# Substitutions in a nanobody against the MATH domain of At2g42470

The binder covers a surface made of β-strands and adjoining loops, where exposed hydrophobic side chains lie among glutamates and a stretch of backbone is open to hydrogen bonding. This surface belongs to the MATH domain of At2g42470, a MATH domain and coiled-coil domain-containing protein from Arabidopsis thaliana.

Target sequence: QTSFTFEIDNFLEKGDAISPIFISGGCEWFIRVWQIEDHLAVTLSVPNLESLRYGWERRTKYSFIVLNQSGRELERTFEVEGLFCTELLEWCHPKVMPTNKLQEVCLENNKLIIEVQV

Starting nanobody (VHH): EVQLLESGGGEVQPGGSLRLSCAASGFTFSDNIMSWYRQAPGKQREWVSTITKSGRTAYAESVKGRFTISRDNAKNTLYLQMSSLRAEDTAVYYCAKPIKDGAVYGFFSGELQYWGQGTLVTVKP

Computed backbone of the complex, before any changes:
């Protein structure tokens, strides 16, 4: 299991950010950090479908953590096992953190820090 | 018009079994991933299980090994076979289809889904 940390400057202005590709368990991943209604949402996705074999499948346990700049956990999703395949390229946690708390975090630091543990 | 009609809920003793059904219409059932969600009183809706067009399945950890999702594309029907039921399984159960036809995404709390009015499952204490 590997952790990857994505730091986003000016998230309240951007509202939507896509991470660099990272490697976990020999597989490529990226995350999208965005907002749905009144919550921060984070999506874990498989990149570049063209490079994957016909019929590929991944079952992966993962979770997301929102951190402050000192590394303290502010929110954490439950660990889940997602099925990823050509019919299911991504899974979204749509309620990672309420918007009012997100605004407080972002205004204090002008950064949003998301760790994914895959 | 997309319509999803859940049925099969009821009261059951701990350790019991129920089979839920969802009759679907208004879209090409076989072209869509389908999911079950549930909502216990006072709690947020939570994901239970998803089945792909080709029949691949995924389950929430809390139900893995006890619930089986299946589909019958000829009957436009989604099923959830529930066994070894526990008090914590008490909830209204919802069948769900992604709003976008042919979607390749899942949601762990049912956003951007069509879902029905639900069927109540009560596991007696």
């Amino acid at each position: 299991q590997t952790s990857f940390t994505f730091e986003i400057d000016n998230f309240l202005e951007k509202g939507d950010a896509i991470s660099p590709i990272f490697i976990s368990g020999g597989c490529e991943w990226f995350i999208r950090v965005w907002q749905i209604e009144d919550h921060l949402a984070v999506t874990l996705s498989v990149p570049n479908l063209e490079s994957l074999r016909y019929g590929w499948e991944r079952r992966t346990k993962y979770s997301f953590i929102v951190l402050n700049q000192s590394g303290r956990e502010l929110e954490r999703t439950f660990e889940v096992e997602g099925l990823f395949c050509t019919e299911l390229l991504e899974w979204c946690h749509p309620k990672v953190m309420p918007t009012n708390k997100l605004q407080e975090v972002c205004l204090e630091n002008n950064k949003l820090i998301i760790e994914v543990q895959v | 018009e997309v319509q999803l009609l859940e049925s099969g809920g009821g009261e059951v003793q701990p350790g019991g079994s129920l089979r839920l059904s969802c009759a679907a219409s208004g879209f090409t059932f076989s072209d869509n991933i389908m999911s079950w969600y549930r909502q216990a009183p006072g709690k947020q809706r939570e994901w239970v299980s998803t089945i792909t067009k080709s029949g691949r399945t995924a389950y929430a950890e809390s139900v893995k090994g006890r619930f089986t999702i299946s589909r019958d594309n000829a009957k436009n029907t989604l099923y959830l076979q529930m066994s070894s039921l526990r008090a914590e399984d008490t909830a209204v159960y919802y069948c769900a289809k992604p709003i976008k036809d042919g979607a390749v995404y899942g949601f762990f709390s049912g956003e951007l889904q069509y879902w029905g009015q639900g069927t109540l499952v009560t596991v007696k204490p």

All structures and effects on binding are computed, and none has been measured. Numbering runs sequentially along each chain and follows no antibody scheme.

At the start, the binder's CDR2 meets target E57, R59 and E87, while its framework W47 rests on target W91. CDR3 pairs with the backbone of target L89, E90 and C92. Each variant is made from, and compared with, the best design so far, called the parent.

## 1. T50→W

Given T50→W in CDR2, predicted binding drops sharply. In the parent, binder T50 sits against target W91. The variant has no reliably modeled pose, so its contacts cannot be read, but an indole may simply be too large for the space threonine occupies. The parent stays.

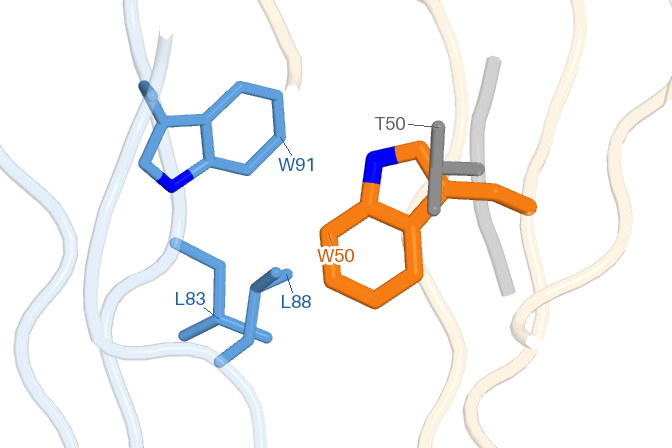
T50→W near target L83, L88 and W91, with the old side chain gray, the new one orange and target residues blue. Throughout, dashed lines are the polar contacts of just the one model drawn; some don't hold up in repeat predictions, and the text doesn't count them.

## 2. T50→M and T57→W

After T50→M and T57→W, both in CDR2, the modeled interface is plausibly less stable. Binder M50 keeps the contact with target W91 and reaches L88, while binder W57 keeps its backbone hydrogen bond to target R59 and also leans on that residue.

Nearby, binder T52 loses target L88, and binder R56 loses its hydrogen bond to the backbone of target G55. The added bulk may disturb the loop, though neither substitution can be blamed alone. Neither is kept.

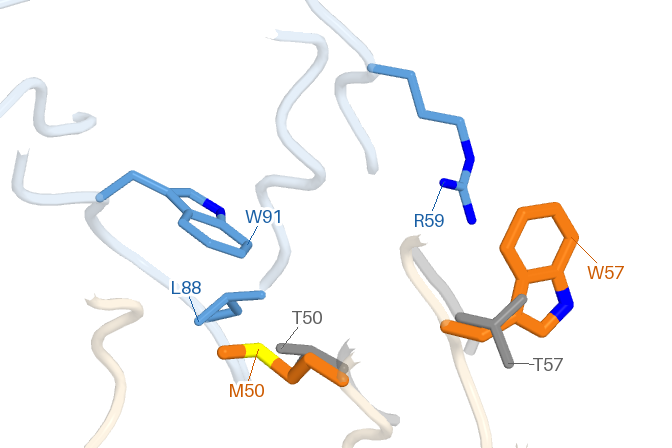
T50→M and T57→W with target R59, L88 and W91.

## 3. V104→A

With V104→A in CDR3, affinity is expected to stay put. Like valine, alanine touches target E87 and L89 and hydrogen-bonds to L89 through the backbone. Valine's extra methyl groups therefore seem to add little in this pose. The parent keeps V104.

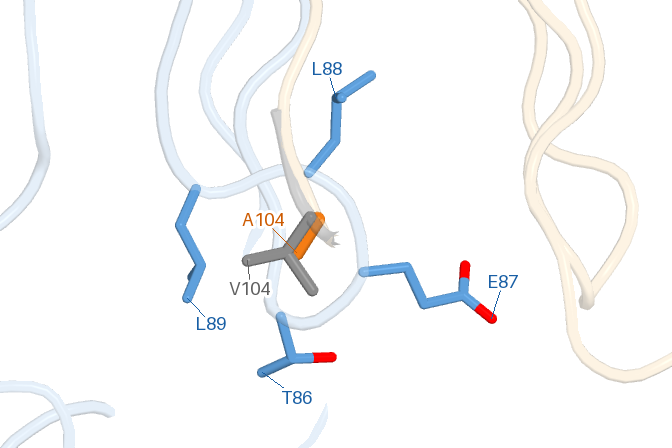
V104→A with target T86, E87, L88 and L89.

## 4. R56→H

Carrying R56→H in CDR2, the nanobody is predicted to bind more weakly than the parent. Arginine forms a salt bridge with target E57, hydrogen-bonds to the backbone of target G55 and lies against target C85. Histidine only grazes target E57, L83, C85 and E87. Shorter and mostly uncharged, it is probably a poor partner for this acidic patch, and it is not kept.

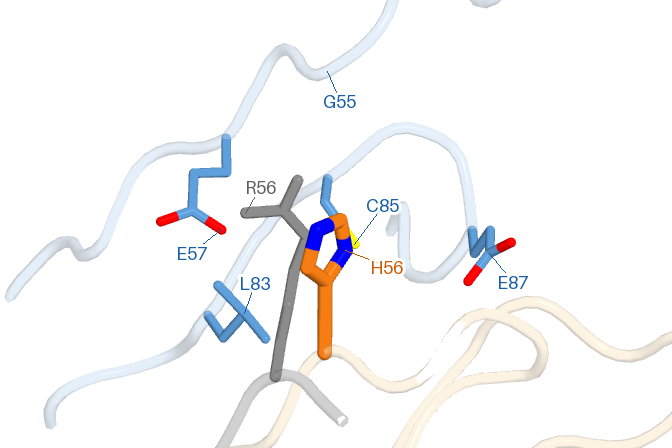
R56→H with target G55, E57, L83, C85 and E87.

## 5. R56→S

In silico, the affinity of the R56→S variant declines relative to the parent. Serine makes a hydrogen bond to target E57 but gives up the salt bridge and the contacts with target G55 and C85. A small neutral donor apparently cannot replace a long, positive side chain. Binder R56 stays.

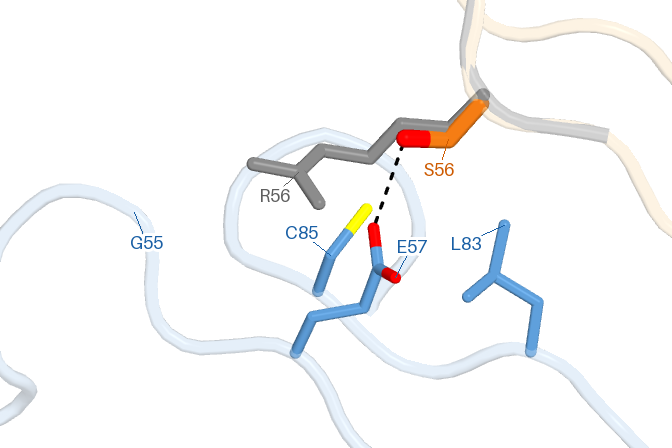
R56→S with target G55, E57, L83 and C85.

## 6. F107→P

Given F107→P in CDR3, computed binding drops. Phenylalanine rests on target C92 and P94, whereas proline touches target W91 instead. The neighboring binder G106 also loses its backbone hydrogen bond with target C92. Proline's ring restricts the main chain and may bend the loop away from that pairing. The parent is unchanged.

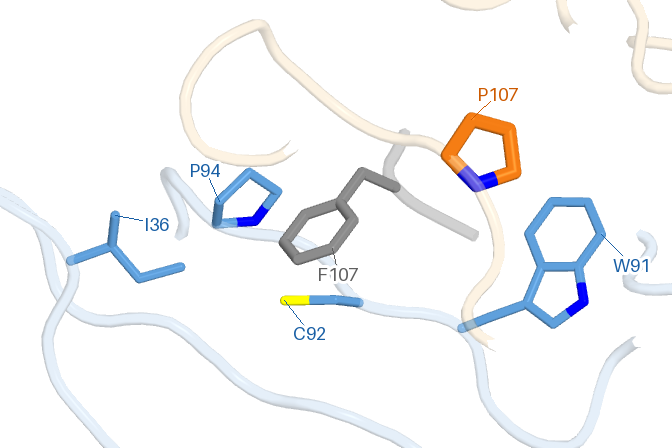
F107→P with target I36, W91, C92 and P94.

## 7. V104→T

After V104→T, the modeled interface is plausibly as stable as before. Threonine, close to valine in shape, keeps the contacts with target E87 and L89 and adds a backbone hydrogen bond with target E90. The position appears to tolerate a hydroxyl without profiting from it, and the substitution is not carried forward.

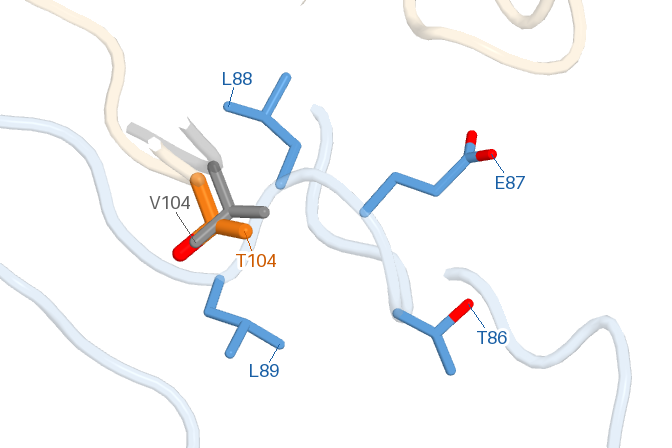
V104→T with target T86, E87, L88 and L89.

## 8. V104→P

With V104→P, affinity is expected to decrease. The model still shows backbone hydrogen bonding, to target L89 and E90, but the packing against target E87 and L89 is gone. Binder R56 also loses target G55 and C85 and approaches the positively charged target R59. Since alanine and threonine are tolerated, proline's rigidity may be changing how the binder sits. The parent stays.

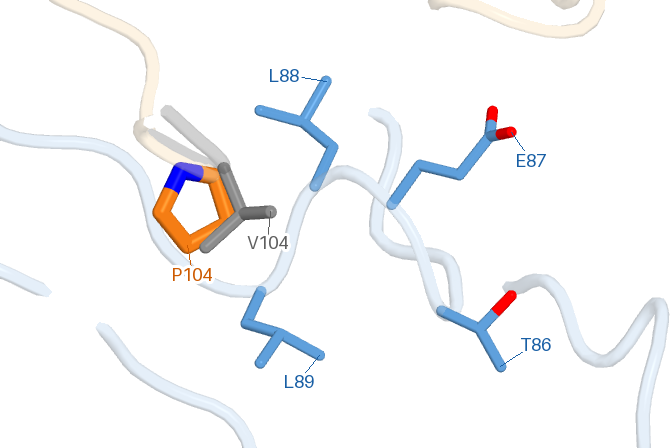
V104→P with target T86, E87, L88 and L89.

## 9. F107→V

Carrying F107→V, the nanobody is predicted to be a stronger binder than the parent. Valine touches target C92 and P94, as phenylalanine does. Binder E111 gains contact with target I36, although it also nears the like charge of target E37.

These contacts do not clearly explain the gain. A compact hydrophobic side chain may fit more easily than the aromatic ring while avoiding proline's backbone constraint. This variant becomes the parent.

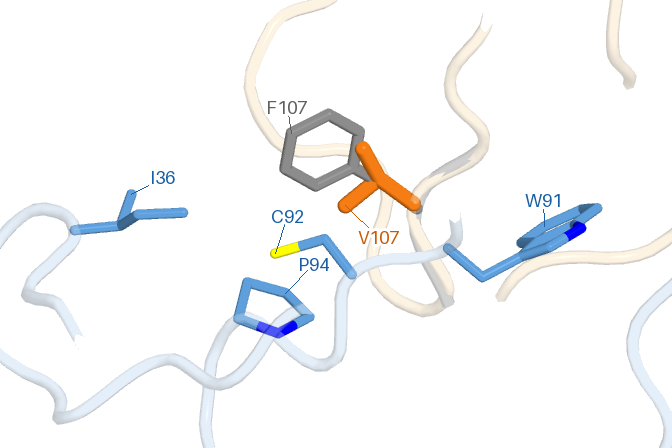
F107→V with target I36, W91, C92 and P94.

## 10. V104→A alongside V107

In silico, V104→A gives an affinity on par with the new parent. Alanine keeps the backbone hydrogen bond with target L89, but loses the bond with target E90 and the packing on target E87 and L89. Those contacts seem to count for little in this pose. The parent retains V104.

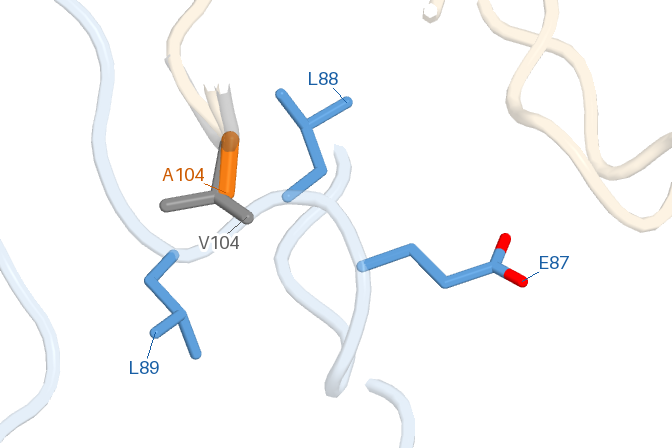
V104→A with target E87, L88 and L89.

## 11. K100→R and G106→R

Given K100→R and G106→R in CDR3, predicted binding rises slightly. Binder K100 has no lasting target contact, whereas R100 forms a salt bridge with target E90. Binder G106 pairs with the backbone of target E90 and C92. Its replacement keeps the C92 bond, lies against target V80, W91 and H93, and hydrogen-bonds to target Y62 and the backbone of target E81.

The pose shifts: binder G102 now pairs with the backbone of target L89 and E90, and binder V104 leaves target E87 and L89. This trade of contacts may be why the gain is small. The comparison cannot divide the credit between the substitutions, and both enter the parent.

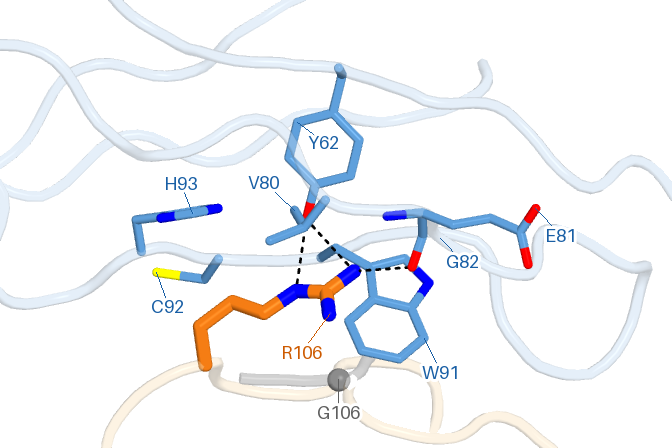
G106→R with target Y62, V80, E81, W91, C92 and H93, the old binder overlaid on the new pose.

## 12. R106→G

After the reversion R106→G, the modeled interface is plausibly less stable. Glycine pairs with the backbone of target E90 and C92 again, but has no side chain to cover target V80, W91 and H93. The pose shifts, breaking the salt bridge from binder R100 to target E90 and the bond from binder G102 to target L89. Binder R106 thus appears to matter in this background, perhaps partly by holding the loop where R100 can reach its partner. It stays.

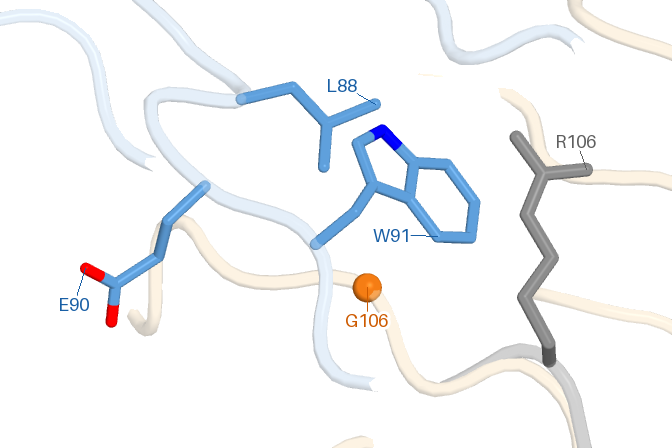
R106→G with target L88, E90 and W91, the old binder overlaid on the new pose.

## 13. T57→A

With T57→A in CDR2, affinity is expected to hold steady. The hydrogen bond to target R59 comes from the binder's backbone, so alanine makes it too. The threonine side chain seems dispensable, but removing it offers no clear advantage, and the parent is retained.

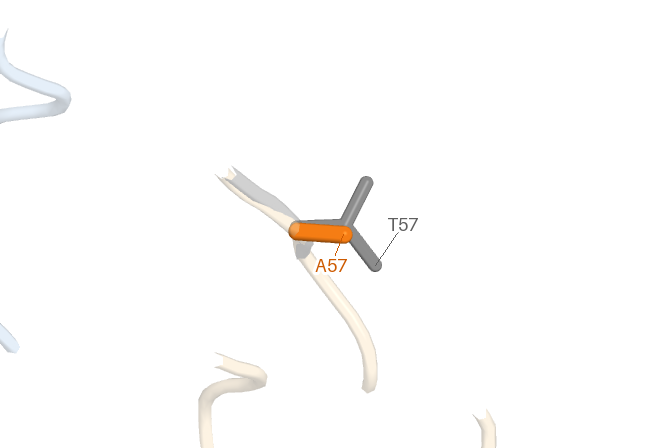
T57→A, with no target residue near enough to be drawn.

## 14. V104→A and R106→P

Carrying V104→A and R106→P, the nanobody is predicted to bind far more weakly than the parent. In the parent's pose, binder V104 rests on target L88 and W91 and pairs with the backbone of target E90 and C92. The variant sits differently, with A104 touching target L88 and L89 and lacking those bonds.

Binder P106 contacts target E90, W91 and C92 but loses arginine's hydrogen bonds, and the salt bridge of binder R100 disappears. Proline has no backbone NH and could well disrupt the pairing, but alanine has not been tried alone in this parent and may share the blame. Both are discarded.

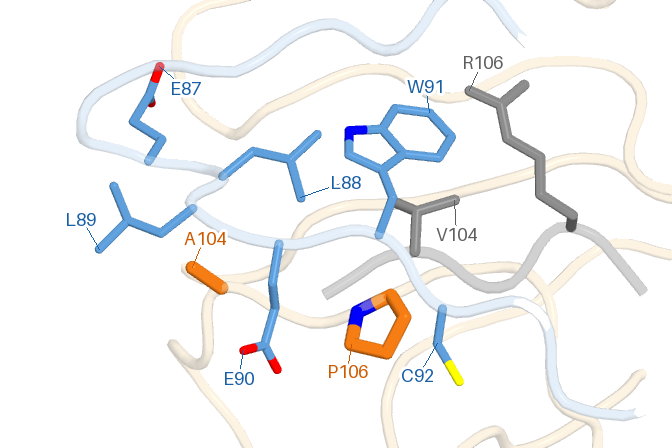
V104→A and R106→P with target E87 through C92, the old binder overlaid on the new pose.

## 15. G102→V

In silico, affinity declines steeply with G102→V in CDR3. Glycine pairs with the backbone of target L89 and E90, whereas valine merely rests against E90. Binder I33 also loses target L88, and binder T52 and K53 give up contacts with target E87. The close backbone approach probably depends on glycine's small size or conformational freedom. The parent keeps G102.

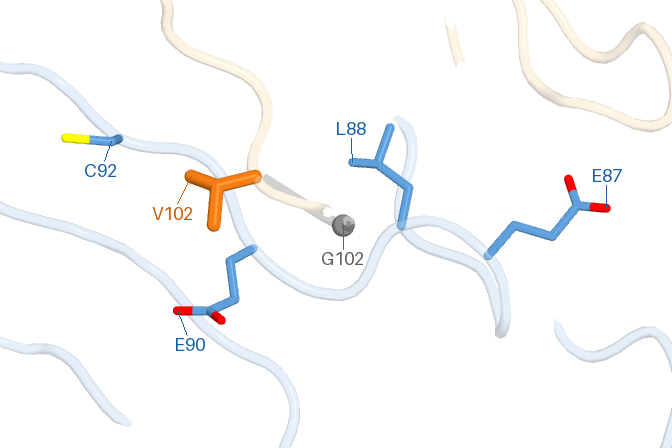
G102→V with target E87, L88, E90 and C92.

## 16. A103→V

Given A103→V in CDR3, predicted binding rises. Both side chains touch target E90 and no contacts change elsewhere, so the contacts alone leave the result unexplained. Valine may cover more of the glutamate's aliphatic stem, or its β-branching may favor an extended backbone between the paired binder residues G102 and V104. This variant becomes the parent.

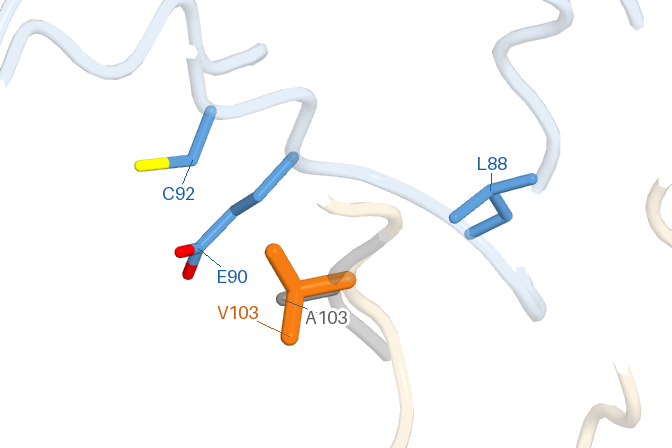
A103→V with target L88, E90 and C92.

## 17. R56→K

After R56→K, the modeled interface is plausibly just as stable. Lysine keeps the salt bridge with target E57 and the packing on target E57 and C85, while the hydrogen bond to target G55 is lost. Read alongside histidine and serine, this suggests that reach and positive charge matter more than that bond. The parent keeps R56.

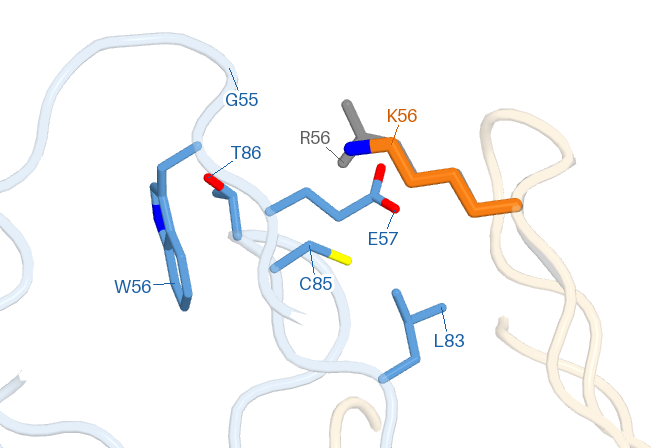
R56→K with target G55, W56, E57, L83, C85 and T86.

## 18. V104→I

With V104→I, predicted affinity probably decreases. Isoleucine preserves valine's contacts with target L88 and W91 and its backbone pairing with target E90 and C92. Binder T52 stops packing against target E87 and L88, while other contacts appear, including binder A58 with target L83. The extra carbon may nudge CDR2 aside, but these mixed changes give no firm explanation. The parent stays.

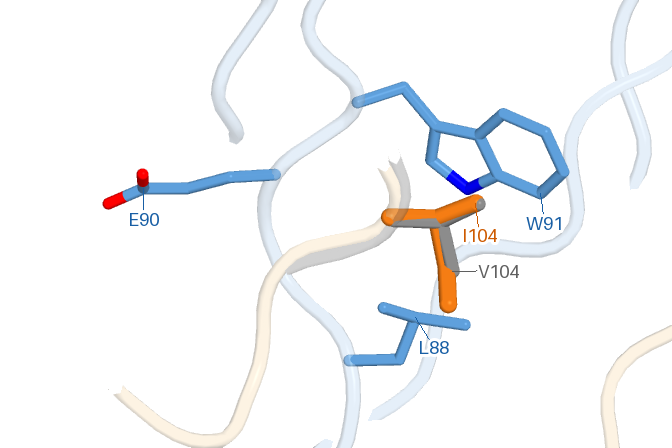
V104→I with target L88, E90 and W91.

## The resulting design

The best design overall is variant 16, which carries K100→R, A103→V, G106→R and F107→V. It is predicted to bind far better than the starting nanobody, and its interface is modeled with confidence.

Final sequence: EVQLLESGGGEVQPGGSLRLSCAASGFTFSDNIMSWYRQAPGKQREWVSTITKSGRTAYAESVKGRFTISRDNAKNTLYLQMSSLRAEDTAVYYCAKPIRDGVVYRVFSGELQYWGQGTLVTVKP

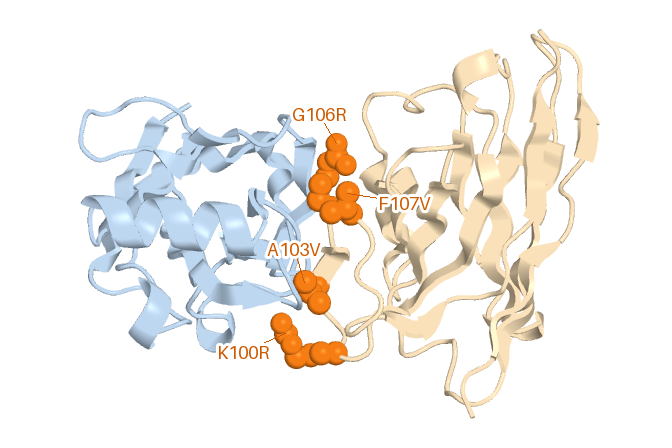
The whole final complex, with the target pale blue, the binder pale orange and side chains that differ from the start as orange spheres.

## What this target wants from a binder

The predictions favor a CDR3 that pairs with the backbone of target L89, E90 and C92 through binder positions 102, 104 and 106. They prefer glycine at 102, valine at 103 against target E90, and valine at 107 beside target P94. Arginine is favored at binder 106, where it covers target V80 and H93. Binder R100 bridges to target E90, though its separate contribution is unresolved. Binder 104 accepts alanine or threonine in the earlier pose, while in the final pose valine is probably preferable to isoleucine.

In CDR2, the models favor a long, positive side chain at 56, either arginine or lysine, facing target E57. Binder 57 bonds through its backbone and accepts threonine or alanine. Binder residues 52 to 54 hold target E87, and framework W47 and K64 meet target W91 and E81, but no variant tests these positions.

The predictions argue against tryptophan at binder 50, the pairing of M50 with W57, histidine or serine at 56, and valine at 102. They also disfavor proline along the paired stretch of CDR3, at 104, at 107 and, at least together with A104, at 106.